The target is F0F1 ATP synthase subunit delta from Streptococcus, in a sequence that may be one domain of the protein: MANQVEALVDRHAKNLLRLARSRQEVGQLNQQVSLLLQIFEEHQLQAYFSDLSLSHEDKLQLARTLGESSLDILNSLFEQILSASQEAYLYPILTRVYELLGYEQEEVEVYVTAAVSLTDQEKERFMSLAKRRLGVIRGRLVEKVEPAIIGGFILEANHQVIDTSIRHQLQELREETRR

The binder is a 77-residue minibinder, and its starting sequence is: MSKFLKKLLKNYRKLRKLLKGKNKGSKKSERKVEKYEKKIVRLIYKHYGGPAPVNAIFFFGEDDEIVYEDMEDYVLQ

The predicted pose of the binder on its target:
């Protein structure tokens, strides 16, 4: 028998994604959901909203603040959840939306160039950075070791580049002063 | 600030002055520019025993200061 909470969470997530598609707002939805999930995780907000010893009114005010967004469909979802006193479901719903977005996106290659080999921990951090800054939803990390960059890294995905290499900084200095 | 970073900043300042100078683009000035670029690379290689790892990020600001020294600081920006 399916869990009623799990079914409700899934229903909200699928409806939100359907609305985003019809409005051509899937990219914006992904960006906002990713930001909210990061906030929930960094501040342990799932535990906060689930703690019965804490003020219900304070929880509602925080959830309402988190729901303020330039994306109307997300604002509407938050208000609907808050009016039903279901703020504890916000994180599960956002998580399910993120999962559904990932299943539907093509895996993209995330290129990282470094002067020395990457550890597994560094690889995980670069994937996180690509998701936060380069719009990667689902990715595969491709490592390049290029001592010629001297230090730093070059991260590329979705036709975007973050280049922090010392090679780039020296080149940029020359270009800045020649103008 | 460490001795390594002080030496690095000192050579960066000299490089920046040469590139901003009235003689920029001359063969003599370009030779000095290359000298200081190589010295910066040599200081890094000496300090790390080779090229620097990804968590050693150095951003040189317009005020001749090192702005970022860590990938975490850059990511949190």
């Amino acid at each position: 028998m399916a869990n009623q909470v799990e079914a409700l969470v899934d229903r909200h997530a699928k409806n939100l994604l359907r609305l985003a598609r019809s409005r051509q707002e899937v990219g914006q939805l992904n960006q906002q959901v990713s930001l909210l999930l990061q906030i929930f995780e960094e501040h342990q907000l799932q535990a906060y909203f689930s703690d019965l010893s804490l003020s219900h009114e304070d929880k509602l005010q925080l959830a309402r603040t988190l729901g303020e967004s330039s994306l109307d469909i997300l604002n509407s979802l938050f208000e609907q959840i808050l009016s039903a006193s279901q703020e504890a479901y916000l994180y599960p719903i956002l998580t399910r939306v993120y999962e559904l977005l990932g299943y539907e996106q093509e895996e993209v290659e995330v290129y990282v160039t470094a002067a020395v080999s990457l550890t597994d921990q560094e690889k995980e951090r670069f994937m996180s950075l690509a998701k936060r800054r380069l719009g990667v939803i689902r990715g595969r990390l491709v490592e390049k070791v290029e001592p010629a960059i001297i230090g730093g890294f070059i991260l590329e995905a979705n036709h975007q580049v973050i280049d922090t290499s010392i090679r780039h900084q020296l080149q940029e200095l020359r270009e800045e002063t020649r103008r | 600030m460490s001795k390594f970073l002080k030496k690095l900043l000192k050579n960066y300042r000299k490089l920046r002055k040469l590139l901003k100078g009235k003689n920029k683009g001359s063969k003599k000035s370009e030779r000095k520019v290359e000298k200081y670029e190589k010295k910066i690379v040599r200081l890094i290689y000496k300090h790390y025993g080779g090229p620097a790892p990804v968590n050693a990020i150095f951003f040189f600001g317009e005020d001749d200061e090192i702005v970022y020294e860590d990938m975490e600081d850059y990511v949190l920006q």

No binding measurements enter this account; the structures and the effects of every edit are computed predictions.

The first step makes a single edit to the starting design, Met71 to Leu, in the binder's third helix. The predicted effect is positive, and Leu71 is carried forward into the new parent. Met71 lies against Arg125 and Phe126 on a helix of the target; Leu71 keeps the contact with Phe126 and touches Glu122 instead of Arg125. Both side chains are hydrophobic and similar in size, so the gain probably reflects a better fit beside Phe126 rather than a new kind of chemistry. Small shifts elsewhere, such as Pro51 of the binder now reaching the target's Ile150, may also contribute.

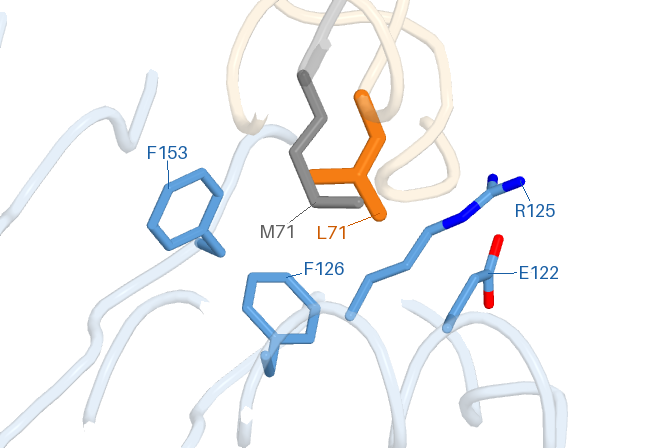
Close-up of Met71 to Leu, with the old side chain in gray, the new one in orange and the target's Glu122, Arg125, Phe126 and Phe153 in blue. Each close-up shows one of several predicted models, with close polar atoms joined by dashes; the discussion ignores those that don't recur across predictions.

The next step combines Glu30 to Ile, Glu37 to Phe, Phe58 to Trp and Tyr74 to Lys. The predicted effect is strongly negative, and the parent stays as it is. In the parent, Glu30 and Glu37 on the second helix both form salt bridges with the target's Arg174. Ile30 rests on Arg178 instead, while Phe37 lies against Leu170 and Arg174. Trp58, on the binder's strand, keeps its backbone hydrogen bond to Gln169 and adds contact with Ile166. Tyr74, on the third helix, covers Leu129, Phe153 and Thr164, whereas Lys74 holds on to nothing in the target. A likely reason is the loss of both negative charges facing Arg174, though the four edits cannot be separated.

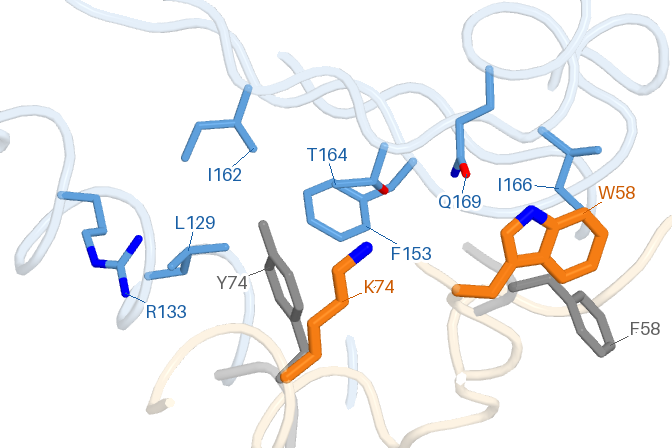
Close-up of Phe58 to Trp and Tyr74 to Lys, with the target's Leu129, Arg133, Phe153, Ile162, Thr164, Ile166 and Gln169.

A lone edit follows on the second helix: Ile44 to Met. Its predicted effect is strongly negative, so Ile44 is kept. This is not what the contacts alone would suggest. Ile44 lies against the target's Ile150, and Met44 touches both Ile150 and Ile166, so hydrophobic contact at this position actually grows. Elsewhere the binder's Pro51 trades Ile150 for Val116, and Leu71 lets go of Glu122, but these are modest changes. The contacts do not account for so large a drop; they show only that a hydrophobic side chain of similar size is not automatically an acceptable substitute here.

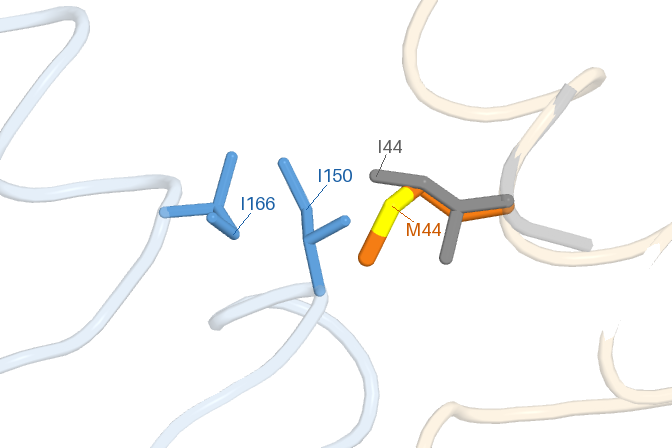
Close-up of Ile44 to Met, with the target's Ile150 and Ile166.

Four edits come together in this step: Lys24 to Arg, Val33 to Ile, Asp70 to Ser and Glu72 to Ala. The predicted effect is positive, and all four join the parent. Lys24, in the loop after the first helix, hydrogen-bonds to the backbone of the target's Thr177. Arg24 bonds to the backbone of Arg174 and to Thr177 itself and lies along Arg178, although it also brings its positive charge near those two arginines. Residue 33 only grazes Arg174 before and after, and residue 70 makes no lasting contact either way. Glu72, on the third helix, gives up a salt bridge with Arg125, and Ala72 merely brushes that residue. Whatever that salt bridge offers, the set as a whole does better without it; which edit brings the gain is not resolved.

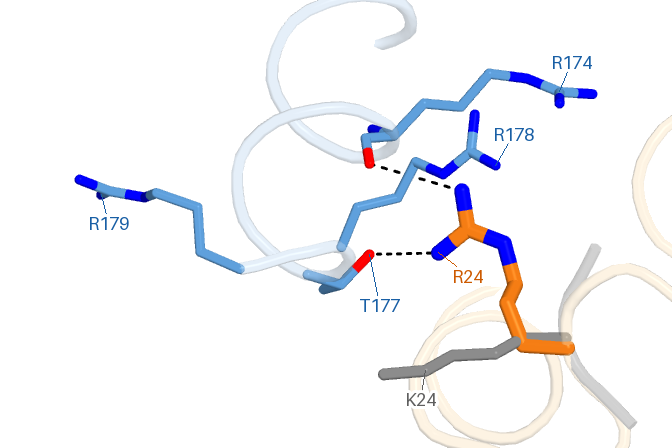
Close-up of Lys24 to Arg, with the target's Arg174, Thr177, Arg178 and Arg179.

Against this new parent, the edits are Ala52 to Gln, Ile57 to Ser, Phe59 to Tyr and Val75 to Ala. The predicted effect is strongly negative, and none is retained. Ala52 pairs backbone to backbone with the target's Ile150; Gln52 keeps that pairing and adds contacts with Gly151 and Gly152. Tyr59 still covers Thr164 and reaches Gln169 as well, and residue 75 holds its backbone hydrogen bond to Arg132. The visible loss is on the binder's strand, where Ile57 packs against Phe153 and Ser57 makes only light contact. A small polar side chain probably serves poorly beside that aromatic ring, though the other edits may share the blame.

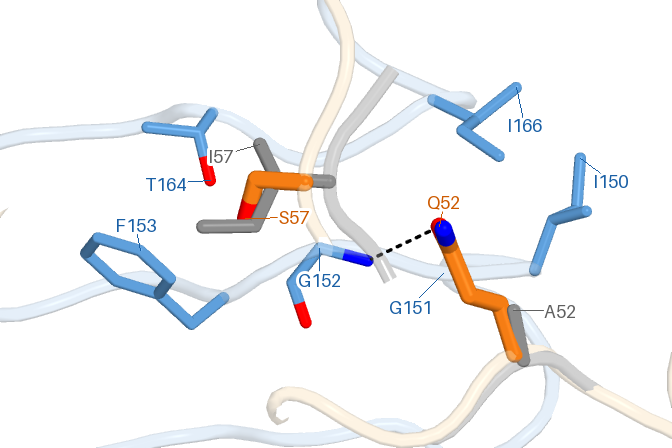
Close-up of Ala52 to Gln and Ile57 to Ser, with the target's Ile150, Gly151, Gly152, Phe153, Thr164 and Ile166.

This step tests Arg16 to Glu, Arg24 to Gly, Ile44 to Glu and Phe59 to Val. The predicted effect is strongly negative, and the parent is unchanged. The prediction no longer places the binder reliably on the target, so there are no new contacts to interpret. What is at stake can be read from the parent: Arg16 lightly touches Leu173, Glu176 and Thr177, Arg24 hydrogen-bonds around Arg174 and Thr177, Ile44 packs on Ile150, and Phe59 covers Thr164. Putting a charged Glu44 where a hydrophobic side chain meets Ile150 is a plausible cause, but it is not isolated from the rest.

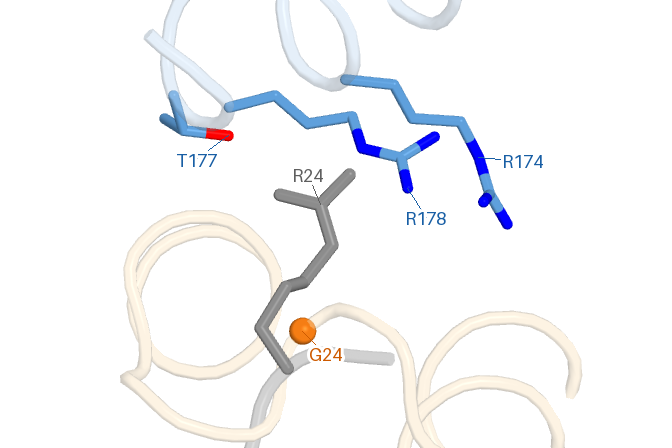
Close-up of Arg24 to Gly, the variant laid onto the earlier design's pose, with the target's Arg174, Thr177 and Arg178.

Now the edits are Lys17 to Arg, Ala52 to Leu, Ala56 to Thr and Ile57 to Phe. The predicted effect is negative, and the parent stands. Residue 17, on the first helix, has no lasting contact with either side chain. Leu52 preserves the backbone pairing with the target's Ile150, and Phe57 keeps Phe153 while adding Thr164. Thr56 loses the faint touch that Ala56 has with Gly152. Away from the edits, the binder's Phe60 no longer packs on Ile166 and Pro51 no longer packs on Ile150, while Ile44 gains Ile166. With gains and losses this mixed, the contacts give no clear reason for the decline.

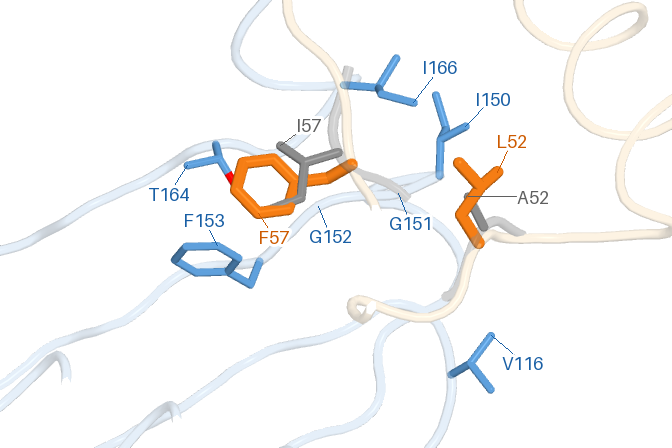
Close-up of Ala52 to Leu and Ile57 to Phe, with the target's Val116, Ile150, Gly151, Gly152, Phe153, Thr164 and Ile166.

Arg24 to Tyr, Glu30 to Gln, Tyr45 to Met and Glu62 to Tyr make up the next step. The predicted effect is strongly negative, and all four are dropped. Tyr24 rests on the target's Thr177 but has none of Arg24's hydrogen bonds. Gln30 still hydrogen-bonds to Arg174, yet it is neutral, so the salt bridge is gone. Met45 loses the light touch on Pro147 and Ile150, and Tyr62 only skims Glu176, against which Glu62 packs despite the matching negative charge. Loss of charge pairing at residue 30 may well contribute, but the combination leaves its share unknown.

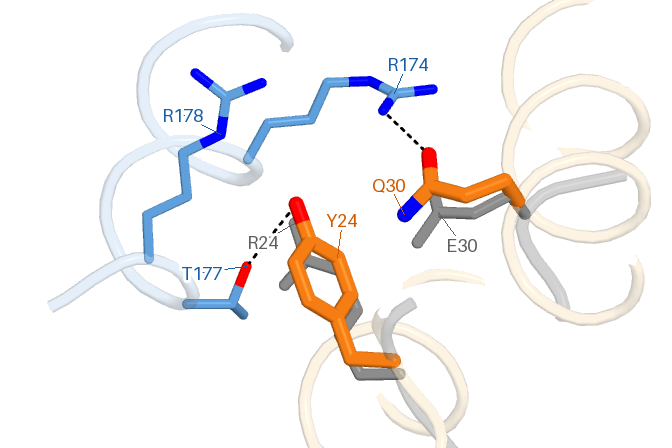
Close-up of Arg24 to Tyr and Glu30 to Gln, with the target's Arg174, Thr177 and Arg178.

The parent next receives Arg24 to Lys, Ser29 to Ala, Phe60 to Leu and Glu69 to Val. The predicted effect is negative, and the parent is kept. Lys24 barely reaches Thr177, and residues 29 and 69 make no lasting contact in either version. The clearest change is on the strand: Phe60 packs on the target's Ile166 and Gln169 and hydrogen-bonds to Gln169 through its backbone, while Leu60 has only slight contact with Gln169 and Leu173. The smaller, non-aromatic side chain probably covers this patch less well, although the weakened contacts at residue 24 changed at the same time.

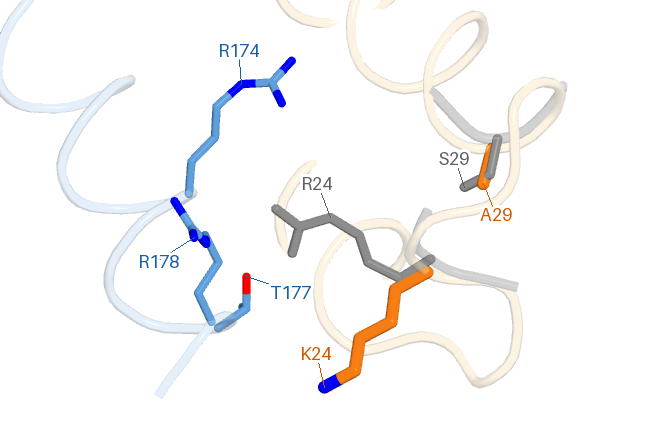
Close-up of Arg24 to Lys and Ser29 to Ala, with the target's Arg174, Thr177 and Arg178.

In this step Ile33 becomes Glu, Glu37 becomes Phe, Pro53 becomes Met and Leu76 becomes Gln. The predicted effect is strongly negative, and the parent remains. Again the model gives no dependable placement of the binder. In the parent, Ile33, Pro53 and Leu76 have only slight contact with the target's Arg174, Val116 and Arg132 respectively, whereas Glu37 forms a salt bridge with Arg174. Replacing that negative charge with a neutral aromatic ring is the most visible sacrifice and a reasonable suspect, not a proven one.

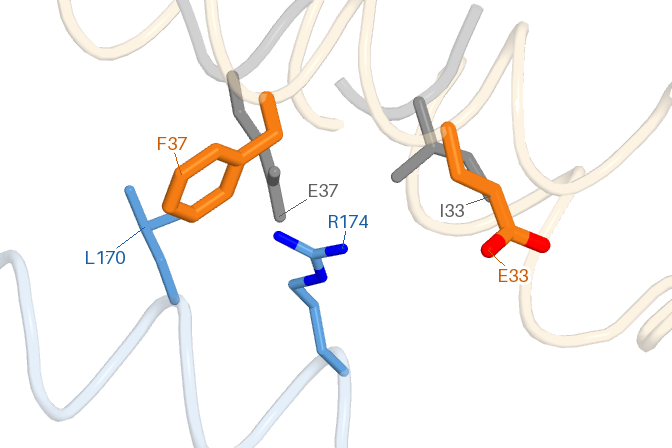
Close-up of Glu37 to Phe and Ile33 to Glu, with the target's Leu170 and Arg174.

The edits tried here are Tyr12 to Arg, Arg24 to Lys, Glu37 to Asp and Ala72 to Phe. The predicted effect is strongly negative, and nothing is carried forward. Asp37 retains the salt bridge with the target's Arg174, Lys24 hydrogen-bonds to the backbone of Thr177, and Phe72 gains contact with Arg125 and Phe126. On the first helix, however, Tyr12 packs on Leu173 and Arg12 hardly meets it. A charged side chain is likely a poor match for that leucine. Ile57 also loses Phe153 and Phe60 loses Ile166, so the damage extends beyond the edited positions.

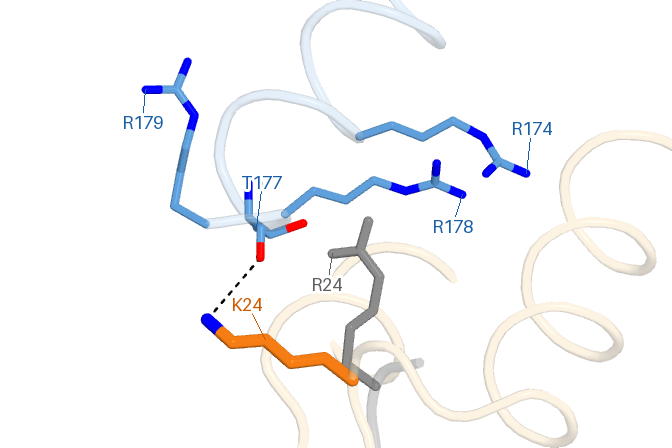
Close-up of Arg24 to Lys, with the target's Arg174, Thr177, Arg178 and Arg179.

A single edit, Lys20 to Arg, is made on the first helix. The predicted effect is neutral, and the parent keeps Lys20. Lys20 has a slight contact with the target's Thr177, and Arg20 has no lasting contact at all. Nearby, the binder's Arg16 picks up a salt bridge with Glu176. Since the edit preserves the positive charge and the original contact is weak, there is probably little here to win or lose.

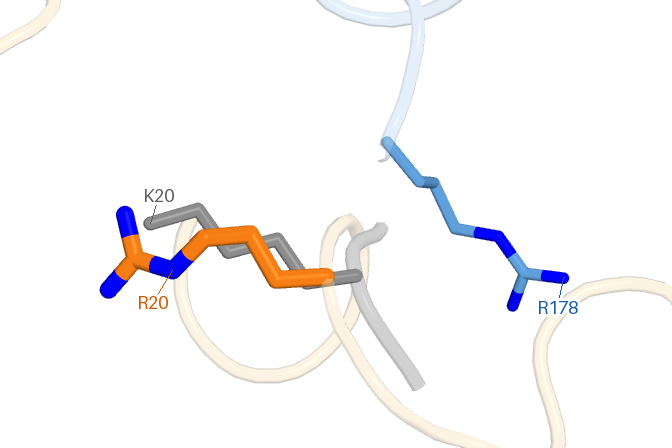
Close-up of Lys20 to Arg, with the target's Arg178.

Glu30 to Leu, Tyr45 to Ala, Glu62 to Trp and Ala72 to Met are introduced together. The predicted effect is strongly negative, and the parent does not change. The binder is not placed with confidence, so only the parent's contacts can be discussed. Glu30 forms a salt bridge with the target's Arg174, Tyr45 lightly touches Pro147 and Ile150, Glu62 packs on Glu176, and Ala72 grazes Arg125. Leu30 cannot pair its charge with Arg174, which may be part of the problem; the step does not separate it from the other three edits.

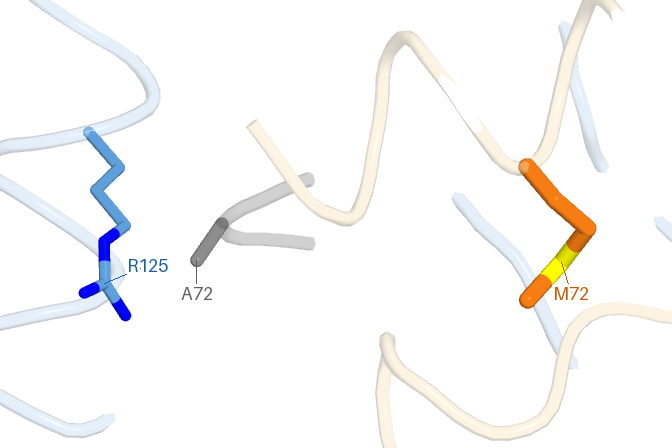
Close-up of Ala72 to Met, the variant laid onto the earlier design's pose, with the target's Arg125.

Arg24 to Tyr now appears alone. The predicted effect is neutral, and Arg24 stays. Tyr24 gives up the hydrogen bonds to the backbone of Arg174 and to Thr177, keeping only its packing on Arg178. Losing so many contacts without a penalty suggests that they add little overall, perhaps because Arg24 also sits near two target residues of the same charge. It also suggests that the earlier drop with Tyr24, Gln30, Met45 and Tyr62 comes mainly from the other edits or from their combination.

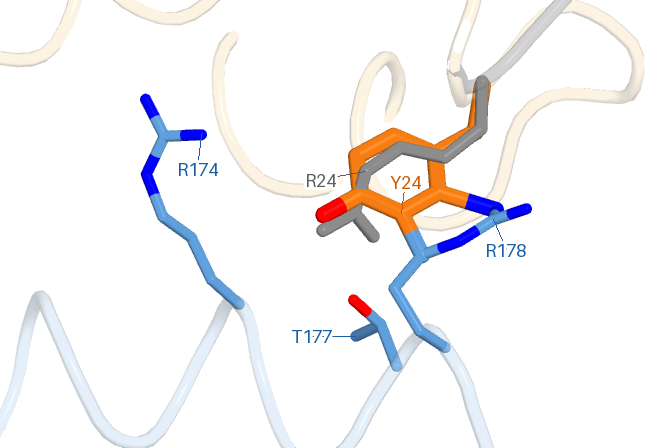
Close-up of Arg24 to Tyr, with the target's Arg174, Thr177 and Arg178.

Leu19 to Tyr, Arg24 to Trp, Val54 to His and Val75 to Trp form the next set. The predicted effect is strongly negative, and the parent is retained. Tyr19 keeps Leu19's contacts with the target's Leu173, Arg174 and Thr177 and adds a hydrogen bond to Arg174. Trp75 gains broad packing, including Leu129 and Phe153, and holds the backbone bond to Arg132. Trp24 only skims Arg178. In the loop before the strand, Val54 packs on Ala114, Leu118, Glu122 and Phe126, and His54 loses Ala114. A more polar ring may suit this largely hydrophobic pocket less well, but more contact elsewhere clearly does not rescue the set.

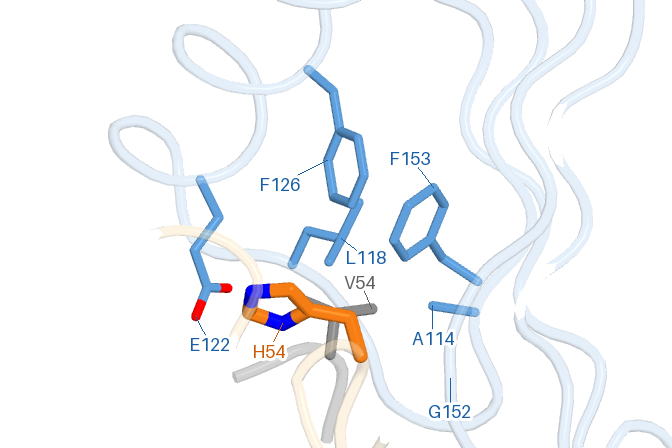
Close-up of Val54 to His, with the target's Ala114, Leu118, Glu122, Phe126, Gly152 and Phe153.

Pro51 to Leu, Ala56 to Leu, Glu62 to Gln and Leu71 to Asn are tried together. The predicted effect is strongly negative, and the parent survives intact. No reliable placement emerges. In the parent, Pro51 packs on the target's Ala115, Pro147 and Ile150, Ala56 touches Gly152, Glu62 lies against Glu176, and Leu71 covers Glu122, Arg125 and Phe126. Asn71 would set a polar side chain against Phe126, a likely weakness, though the effect of Leu51 cannot be ruled out.

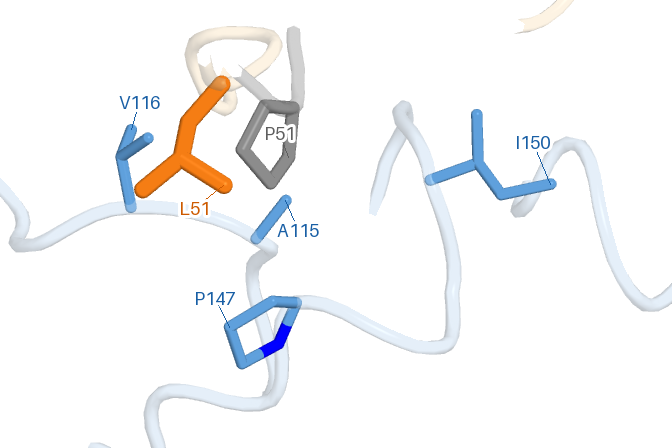
Close-up of Pro51 to Leu, with the target's Ala115, Val116, Pro147 and Ile150.

The last step brings Arg24 to Lys, Ala52 to Leu, Val54 to Asp and Ala72 to Glu. The predicted effect is strongly negative, and none of the edits is accepted. Glu72 regains the salt bridge with the target's Arg125, and Leu52 keeps its backbone pairing while packing on Ile150 and Gly151. Lys24 finds no lasting contact. Asp54 loses nearly all of Val54's packing and only brushes Glu122. Placing a negative charge in a hydrophobic pocket, near another negative charge, is the likeliest fault, and the recovered salt bridge does not compensate.

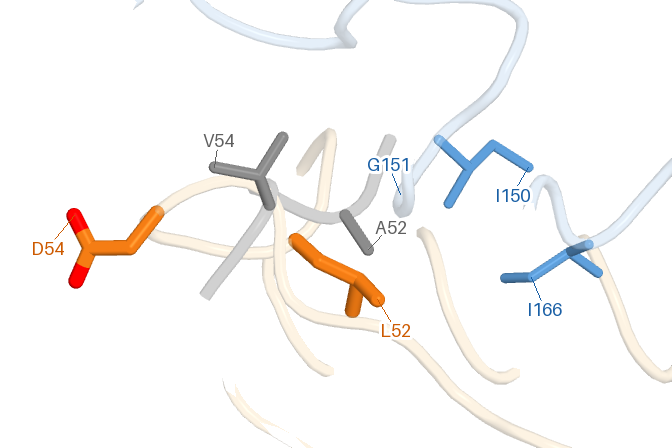
Close-up of Val54 to Asp and Ala52 to Leu, the old binder laid onto the new pose, with the target's Ile150, Gly151 and Ile166.

The best design is therefore the parent that carries Arg24, Ile33, Ser70, Leu71 and Ala72, and its predicted effect relative to the starting design is strongly positive: MSKFLKKLLKNYRKLRKLLKGKNRGSKKSERKIEKYEKKIVRLIYKHYGGPAPVNAIFFFGEDDEIVYESLADYVLQ

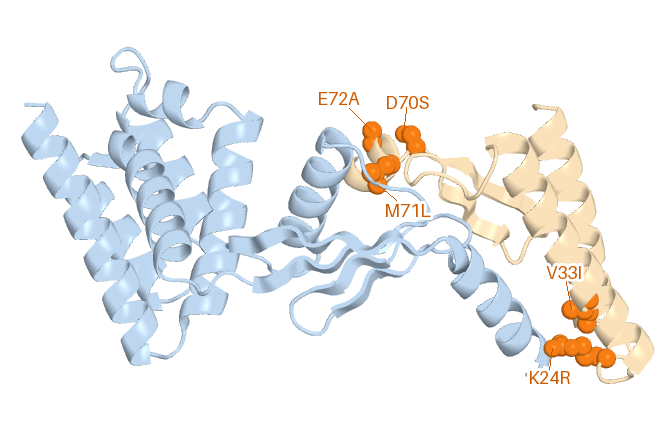
The whole final complex, with the target in pale blue, the binder in pale orange and the side chains that differ from the start as orange spheres.

Taken together, the predictions favor a binder that meets this target with hydrophobic side chains around a small charged site. Leu71 beside Phe126 is preferred to Met, and Ile44 against Ile150 is preferred to Met; these two preferences come from single edits. Val54 in the pocket of Ala114, Leu118 and Phe126, Ile57 on Phe153, Phe60 on Ile166 and Tyr12 on Leu173 all appear best left hydrophobic, with polar or charged replacements avoided at residues 12, 54 and 57, although those edits were always tested in company. Glu30 and Glu37 should keep their negative charge toward Arg174: every set that neutralizes either one fares far worse, yet keeping the charge with Asp37 does not save its set. The backbone pairing of residue 52 with Ile150 persists with Ala, Gln or Leu, so it is no guarantee of a good design. Residues 20 and 24 look more forgiving, since Arg20 and Tyr24 are each neutral alone, and Ala72 is acceptable without a salt bridge to Arg125. Added contacts are not a goal in themselves: several sets gain them and still have a negative predicted effect.